Student: The target is an RTX toxin-activating lysine-acyltransferase from Neisseriaceae.

Target sequence: MMQFEGIDITAPAMFPHDSWNRAETLGAITWLWLRTSPYREAPLSELDKYVLPVLDNGQFALFTEQGRVFGYLSWAAFNQETEAQYLQSDNVLHIPANWQSGNRIWLIDWFAPFGDSLRMKTLARRYLFPRSQAHSLYHKTQHGKPKIMRFTGE

Starting minibinder: NEIKELFDEAMELHREAYELAIKNGNKEAQEEANKYRFRVARIYNAYEMIEDDDDDDDDDDDDDEEYRKQKKEIKEALLEYIRKLKELIKRQ

The predicted pose of the binder on its target:
């Protein structure tokens, strides 16, 4: 894992030389599910669809401060066709290869149950997606242009 | 906050649809309600992720108009899932 500003970030696709533990990471993500109202009551089998493929492709970030997990995000890299399908439903995510169909970054899951969403956004923009543009299901403008999740490098 | 109210309404409807599907042993309805849960959650998380950028600058009129259109799109998406959840309850 890499440490930034006192925060440990596990993100295997971004930091391929760092060691990490799959079972511990799954446990941490599951613990965050229990703390996140929409996900708390989801069937355990949904982890097969939205978490296990992400652990395999490394397209996630787990955020830990002083040994305490506080946040998680995942992303897909879509081509134009898969992006259009994702705008309609989540079914494209059920095929693991679709998470890596192209180069358009889309944020999929975002868990910050303890109020750390701004910290996660800052860290993701600075250290996970430098010089990249990321998208989400809706966009918000800042400065006249859609500021949809364009993460600029430092 | 109308978007938060719509999200809360969608999650209440999801709970009702899901509990009814479990009570009836309707696995297809359980799966459908579950898909809507994740979709609603992802729409709201995207909105929540960028909401803090709204308050740092009050001078930008062009952003207000575009921001209002984006909030309308989010409201329409949440309303669509509210309708889907109501239909799922009715079908059971």
């Amino acid at each position: 894992m890499m440490q930034f500003e006192g925060i440990d970030i596990t993100a295997p696709a971004m930091f391929p030389h760092d060691s990490w533990n799959r079972a511990e990471t799954l446990g941490a993500i599951t613990w965050l599910w229990l703390r996140t109202s929409p996900y708390r009551e989801a069937p355990l089998s949904e982890l097969d669809k939205y978490v296990l493929p992400v652990l395999d492709n490394g397209q996630f970030a787990l955020f830990t401060e002083q040994g305490r997990v506080f946040g998680y995000l995942s992303w897909a890299a879509f081509n134009q066709e898969t992006e259009a399908q994702y705008l309609q439903s989540d079914n494209v995510l059920h095929i693991p290869a679709n998470w890596q169909s192209g180069n358009r970054i889309w944020l999929i899951d975002w868990f910050a149950p303890f109020g750390d969403s701004l910290r996660m956004k800052t860290l993701a923009r600075r250290y996970l997606f430098p010089r990249s543009q990321a998208h989400s299901l809706y966009h918000k403008t800042q400065h006249g242009k859609p500021k949809i999740m364009r993460f600029t490098g430092e | 906050n109308e978007i938060k109210e719509l999200f809360d309404e969608a999650m209440e409807l999801h709970r009702e649809a899901y509990e009814l599907a479990i009570k009836n042993g309707n696995k297809e309805a359980q799966e459908e309600a579950n898909k809507y849960r994740f979709r609603v959650a992802r729409i709201y998380n995207a909105y929540e992720m960028i909401e803090d950028d709204d308050d740092d600058d009050d001078d930008d009129d062009d952003d207000d108009e575009e921001y209002r259109k984006q909030k309308k799109e989010i409201k329409e998406a949440l309303l669509e899932y509210i309708r889907k959840l109501k239909e799922l309850i009715k079908r059971q």

All structures, and every effect of a substitution on binding, are computed rather than measured. What does D53G do in the binder?

Tutor: It is predicted to be tolerated. D53, in the binder's helix 2, forms a salt bridge with target K121, whereas glycine only grazes target L118. That charge pair seems dispensable, and the starting design remains the current lead.

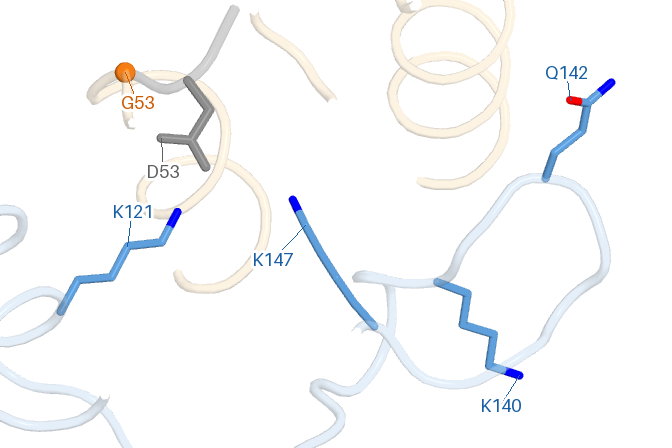
D53G, with the old side chain in gray, the new residue in orange, and target K121, K140, Q142 and K147 in blue. Only one of the repeated predictions is pictured each time, with dashes for its possible hydrogen bonds; the description keeps to bonds found in a majority of the models.

Student: What about Y81L, in helix 3?

Tutor: Predicted binding is about the same, so the substitution is not kept. The tyrosine only brushes target Q88, and leucine has no lasting contact. As the pose shifts, binder R37 gains a hydrogen bond to the backbone of target P38, while binder M49 loses its backbone hydrogen bond to target K121. Such changes may offset each other.

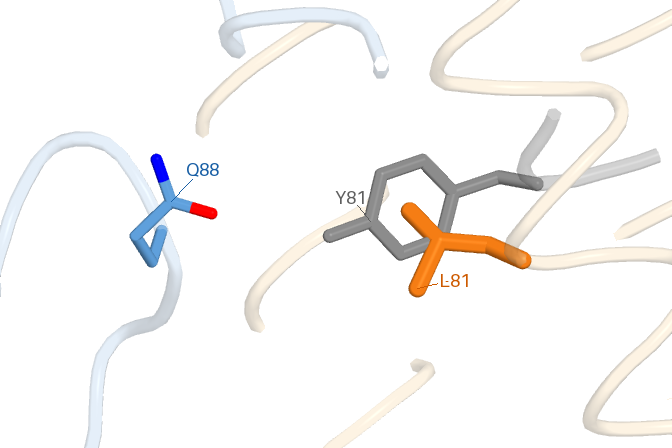
Y81L beside target Q88.

Student: How does F7P fare in helix 1?

Tutor: It is predicted to weaken binding. Proline lies against target P38, as phenylalanine does, but the pose moves. Despite new polar contacts elsewhere, binder N34 parts from target P43, and binder F38 from target W33 and Y39. Proline lacks the backbone NH that helices use for hydrogen bonding, so it may distort helix 1.

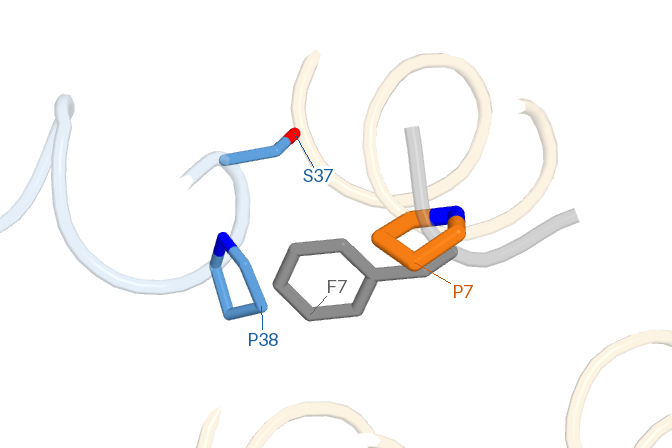
F7P near target S37 and P38, with the old binder laid onto the new pose.

Student: And I43F, in helix 2?

Tutor: This variant is predicted to impair binding. I43 sits just within reach of target L137 and Y138, and with phenylalanine the binder cannot be placed reliably. The ring may be too bulky, though there are no dependable contacts to confirm that.

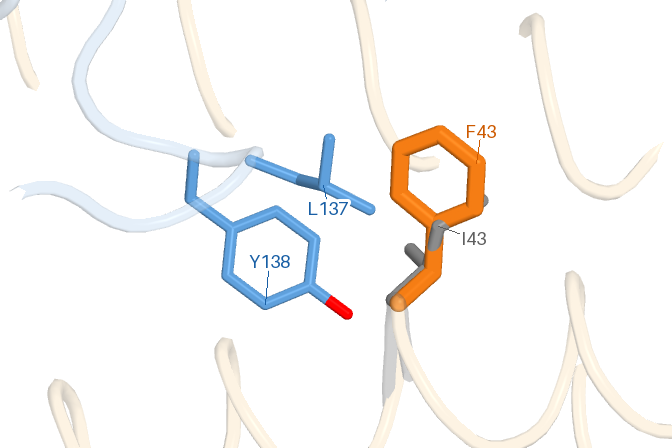
I43F with target L137 and Y138.

Student: What happens with D56E, in the loop after helix 2?

Tutor: It is predicted to be harmless. Neither acidic side chain holds on to the target, and a new contact between binder D52 and target L118 brings no clear benefit. The starting design is still the current lead.

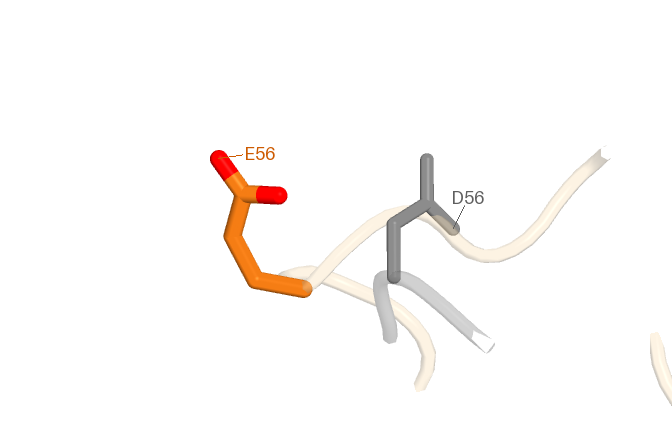
D56E, with the old binder laid onto the new pose and no target residue close enough to draw.

Student: What does F38I do in helix 2?

Tutor: It is predicted to strengthen binding, and this variant becomes the current lead. Phenylalanine touches target W33, Y39, A42, E46 and Y50, of which isoleucine keeps only E46 and Y50. However, binder R37 gains a salt bridge with target E46 and a hydrogen bond to the backbone of target P38. Binder R42 trades its packing against target Y50 and I108 for a hydrogen bond to target Y86. The smaller hydrophobic side chain may give these arginines room to find polar partners.

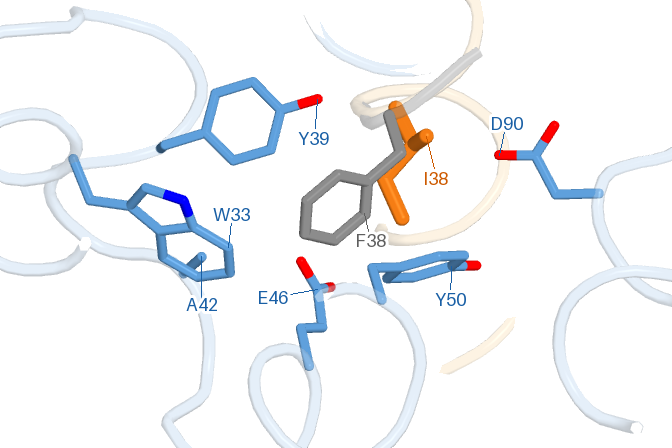
F38I among target W33, Y39, A42, E46, Y50 and D90.

Student: With that in place, what about A41E?

Tutor: It is predicted to be severely damaging. This helix 2 alanine nestles against target P38 and Y39, and the glutamate variant has no trustworthy pose. A space suited to a methyl group probably cannot take a longer side chain whose charge prefers water.

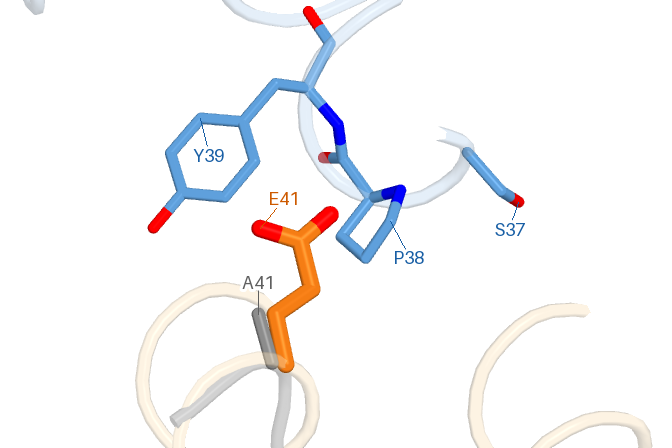
A41E laid onto the earlier design's pose, near target S37, P38 and Y39.

Student: And R37A, a helical turn away?

Tutor: Binding is predicted to weaken greatly. In the current lead, R37 rests against target A42, hydrogen-bonds to the backbone of target P38 and pairs with target E46. Alanine has neither the reach nor the charge for that, which may be why no convincing complex emerges.

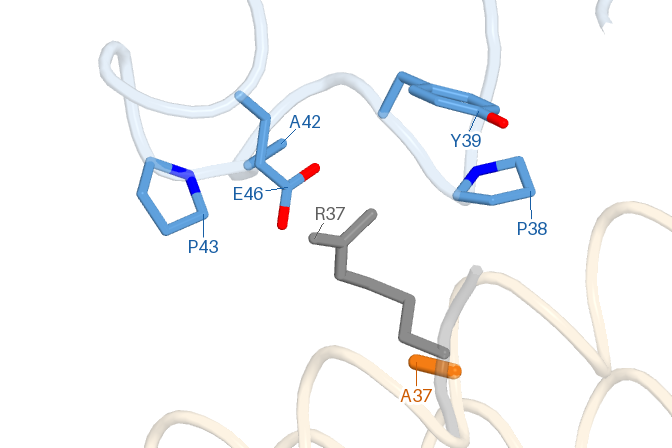
R37A laid onto the earlier design's pose, with target P38, A42 and E46.

Student: What does R37I give?

Tutor: It too is predicted to be very harmful, and the binder's placement is again uncertain. Isoleucine offers more hydrophobic surface than alanine but cannot replace arginine's hydrogen bond or salt bridge. Nonpolar bulk alone appears insufficient here.

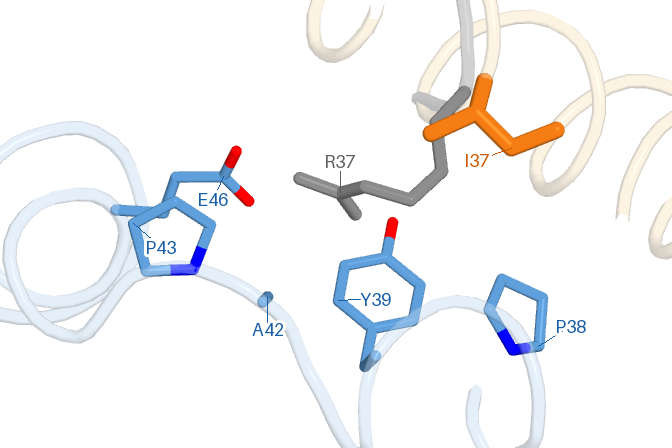
R37I laid onto the earlier design's pose, with target P38, A42 and E46.

Student: How about D62Y, in helix 3?

Tutor: It is predicted to impair binding. Neither residue stays in contact with the target. Elsewhere, binder N45 loses its hydrogen bond to the backbone of target W110, and binder M49 leaves target M149. The contacts do not explain how position 62 would cause this.

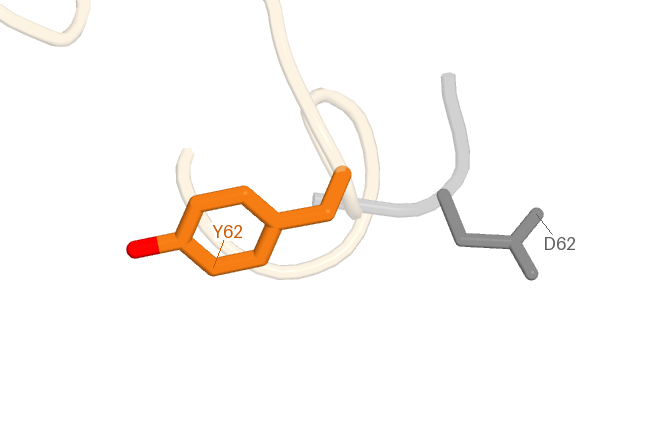
D62Y, with the old binder laid onto the new pose and no target residue close enough to draw.

Student: And I74S, further along that helix?

Tutor: The substitution is predicted to be damaging. I74 lies against target Y138, a contact the small, polar serine gives up. Binder R42 also loses its hydrogen bond to target Y86, and new contacts, such as binder E73 with target K140, do not appear to compensate. The target's aromatic ring probably favors a hydrophobic partner here.

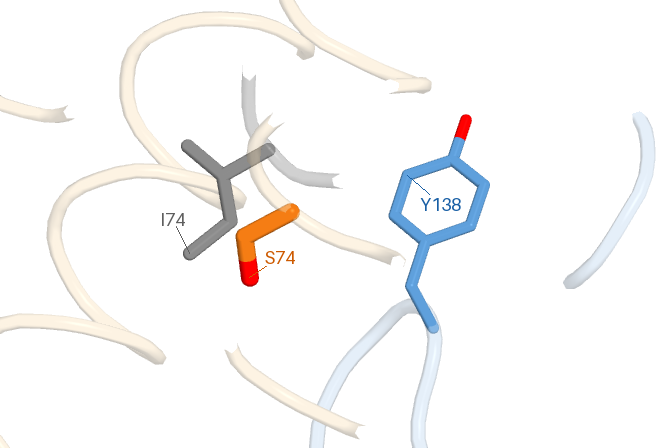
I74S beside target Y138.

Student: What does D52P do?

Tutor: It is predicted to be tolerated, leaving the F38I variant as the current lead. D52 only skims target S117 and L118, and proline makes no persistent contact. The position is near the end of helix 2, where proline may have little structure to disrupt.

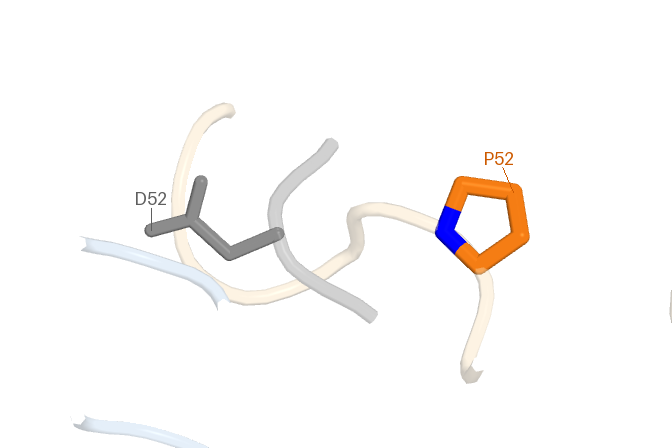
D52P, with the old binder laid onto the new pose and no target residue close enough to draw.

Student: What about M11V, in helix 1?

Tutor: It is predicted to improve binding greatly, and it joins F38I in the current lead. Methionine touches target P38, while valine meets both S37 and P38. The pose shifts, bringing binder R39 against target H139, binder R42 against target Y138, and binder E48 against target S117. Some polar contacts go, including the salt bridge from binder R39 to target D90 and the hydrogen bond from binder R37 to the backbone of target P38. The shorter side chain may let the whole binder settle into a better fit.

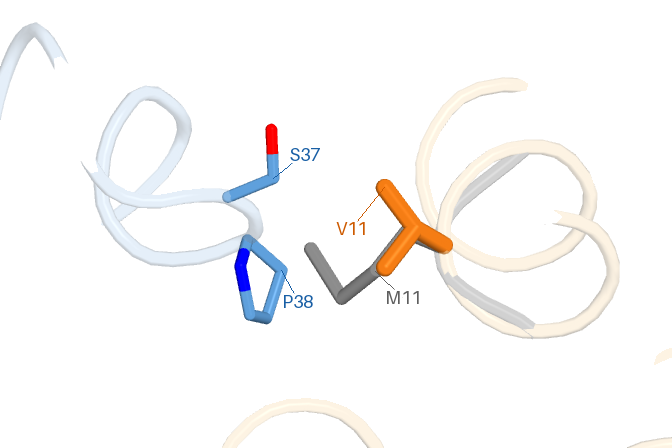
M11V at target S37 and P38, with the old binder laid onto the new pose.

Student: How does R37Y fare in this setting?

Tutor: It is predicted to weaken binding sharply. Tyrosine hydrogen-bonds to the target backbone at S37, P38 and Y39, and presses against the latter two. Yet arginine's salt bridge with target E46 and contact with target A42 disappear, and binder A46 leaves target M149. Taken with alanine and isoleucine, this suggests that the position needs a long, positively charged side chain.

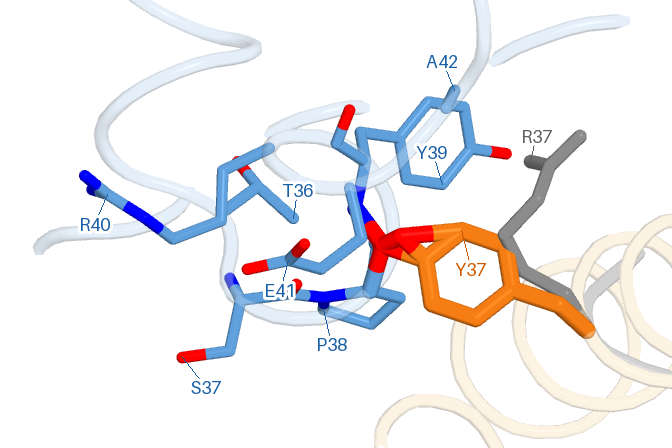
R37Y alongside target residues T36 through A42.

Student: And E51L, in helix 2?

Tutor: It is predicted to be harmless, but it is not carried forward. Glutamate has only glancing contact with target L118 and K121. Leucine hydrogen-bonds to K121 through its backbone, and binder E48 gains a hydrogen bond to target S117. As with D53G and D52P, changes beside this target helix seem to matter little.

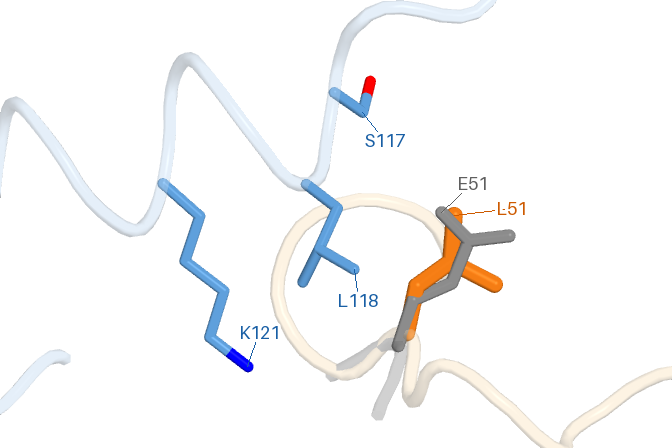
E51L near target S117, L118 and K121.

Student: What happens with A77D, in helix 3?

Tutor: It is predicted to be advantageous and is added to the current lead. Aspartate keeps alanine's packing against target Y138 and K140, while adding a hydrogen bond to the tyrosine and a salt bridge with the lysine. A short carboxylate plausibly suits that neighboring hydroxyl and positive charge. Binder R39, R42 and N45 also gain hydrogen bonds to the target backbone at K140, I108 and W110, respectively, although R39 loses one to target H139.

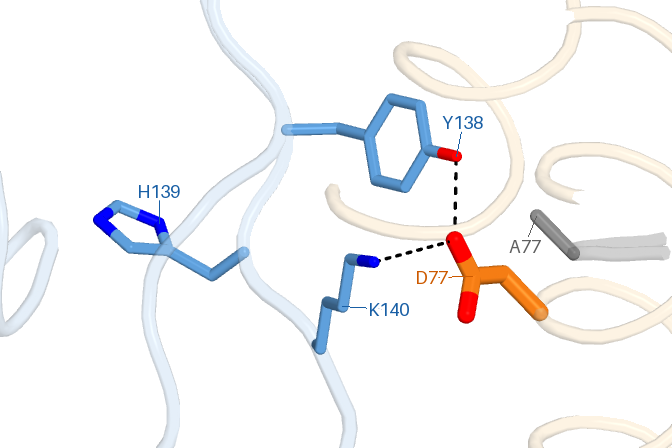
A77D with target Y138, H139 and K140.

Student: What about A46F, in helix 2?

Tutor: It is predicted to leave binding essentially unchanged, so the current lead stands. Alanine contacts target Y138 and M149, and phenylalanine also reaches target K147 and I148. Meanwhile, binder A41 leaves target P38, and binder R39 and Q70 lose hydrogen bonds to target K140 and K147, respectively. Those losses may cancel the extra packing.

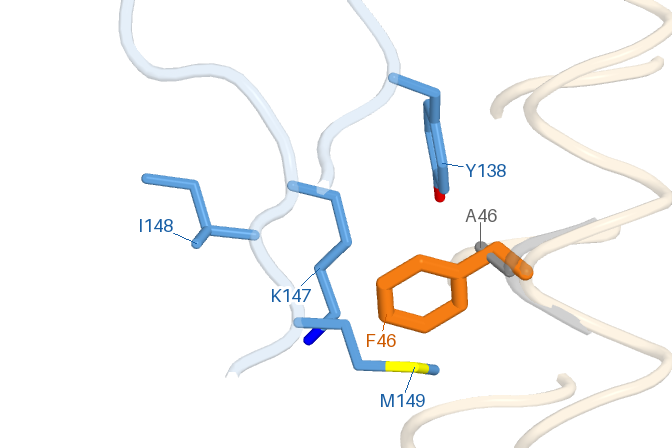
A46F among target Y138, K147, I148 and M149.

Student: Which design comes out best overall?

Tutor: The M11V/F38I/A77D variant, which is predicted to bind far better than the starting design and has a confidently modelled interface.

Its sequence: NEIKELFDEAVELHREAYELAIKNGNKEAQEEANKYRIRVARIYNAYEMIEDDDDDDDDDDDDDEEYRKQKKEIKEDLLEYIRKLKELIKRQ

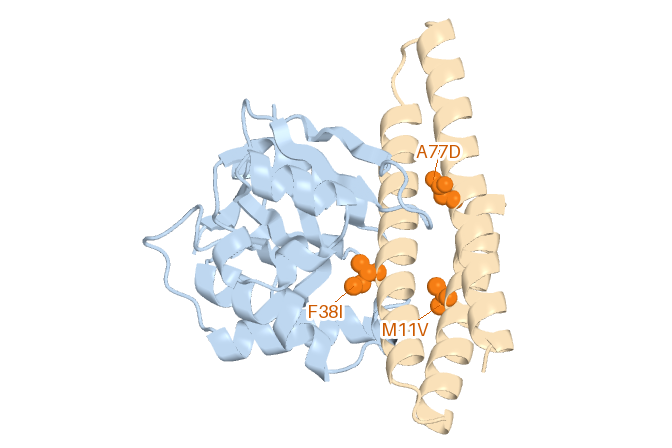
The whole final complex, with the target in pale blue, the binder in pale orange, and side chains that differ from the start as orange spheres.

Student: So what does this target want from a binder?

Tutor: The predictions favor compact hydrophobic side chains around target S37 to Y50. These are binder V11 against target S37 and P38, binder A41 against target P38 and Y39, and binder I38 against target Y50. Among them, binder position 37 does best as arginine, paired with target E46.

Further along helix 2, the modelled interface uses binder R42 at target D90 and I108, and binder N45 at target W110, though no variant tests either directly. At target Y138 and K140, the predictions favor a hydrophobic residue at binder position 74 and a short acidic one at 77. Binder positions 51 to 53 and 56 tolerate the substitutions tried, and extra bulk at 46 brings no net gain.

In the binder, the predictions argue against proline at 7, a large aromatic ring at 43, serine at 74 and, for unclear reasons, tyrosine at 62. Above all, they favor keeping R37 and avoiding a long, charged side chain at 41.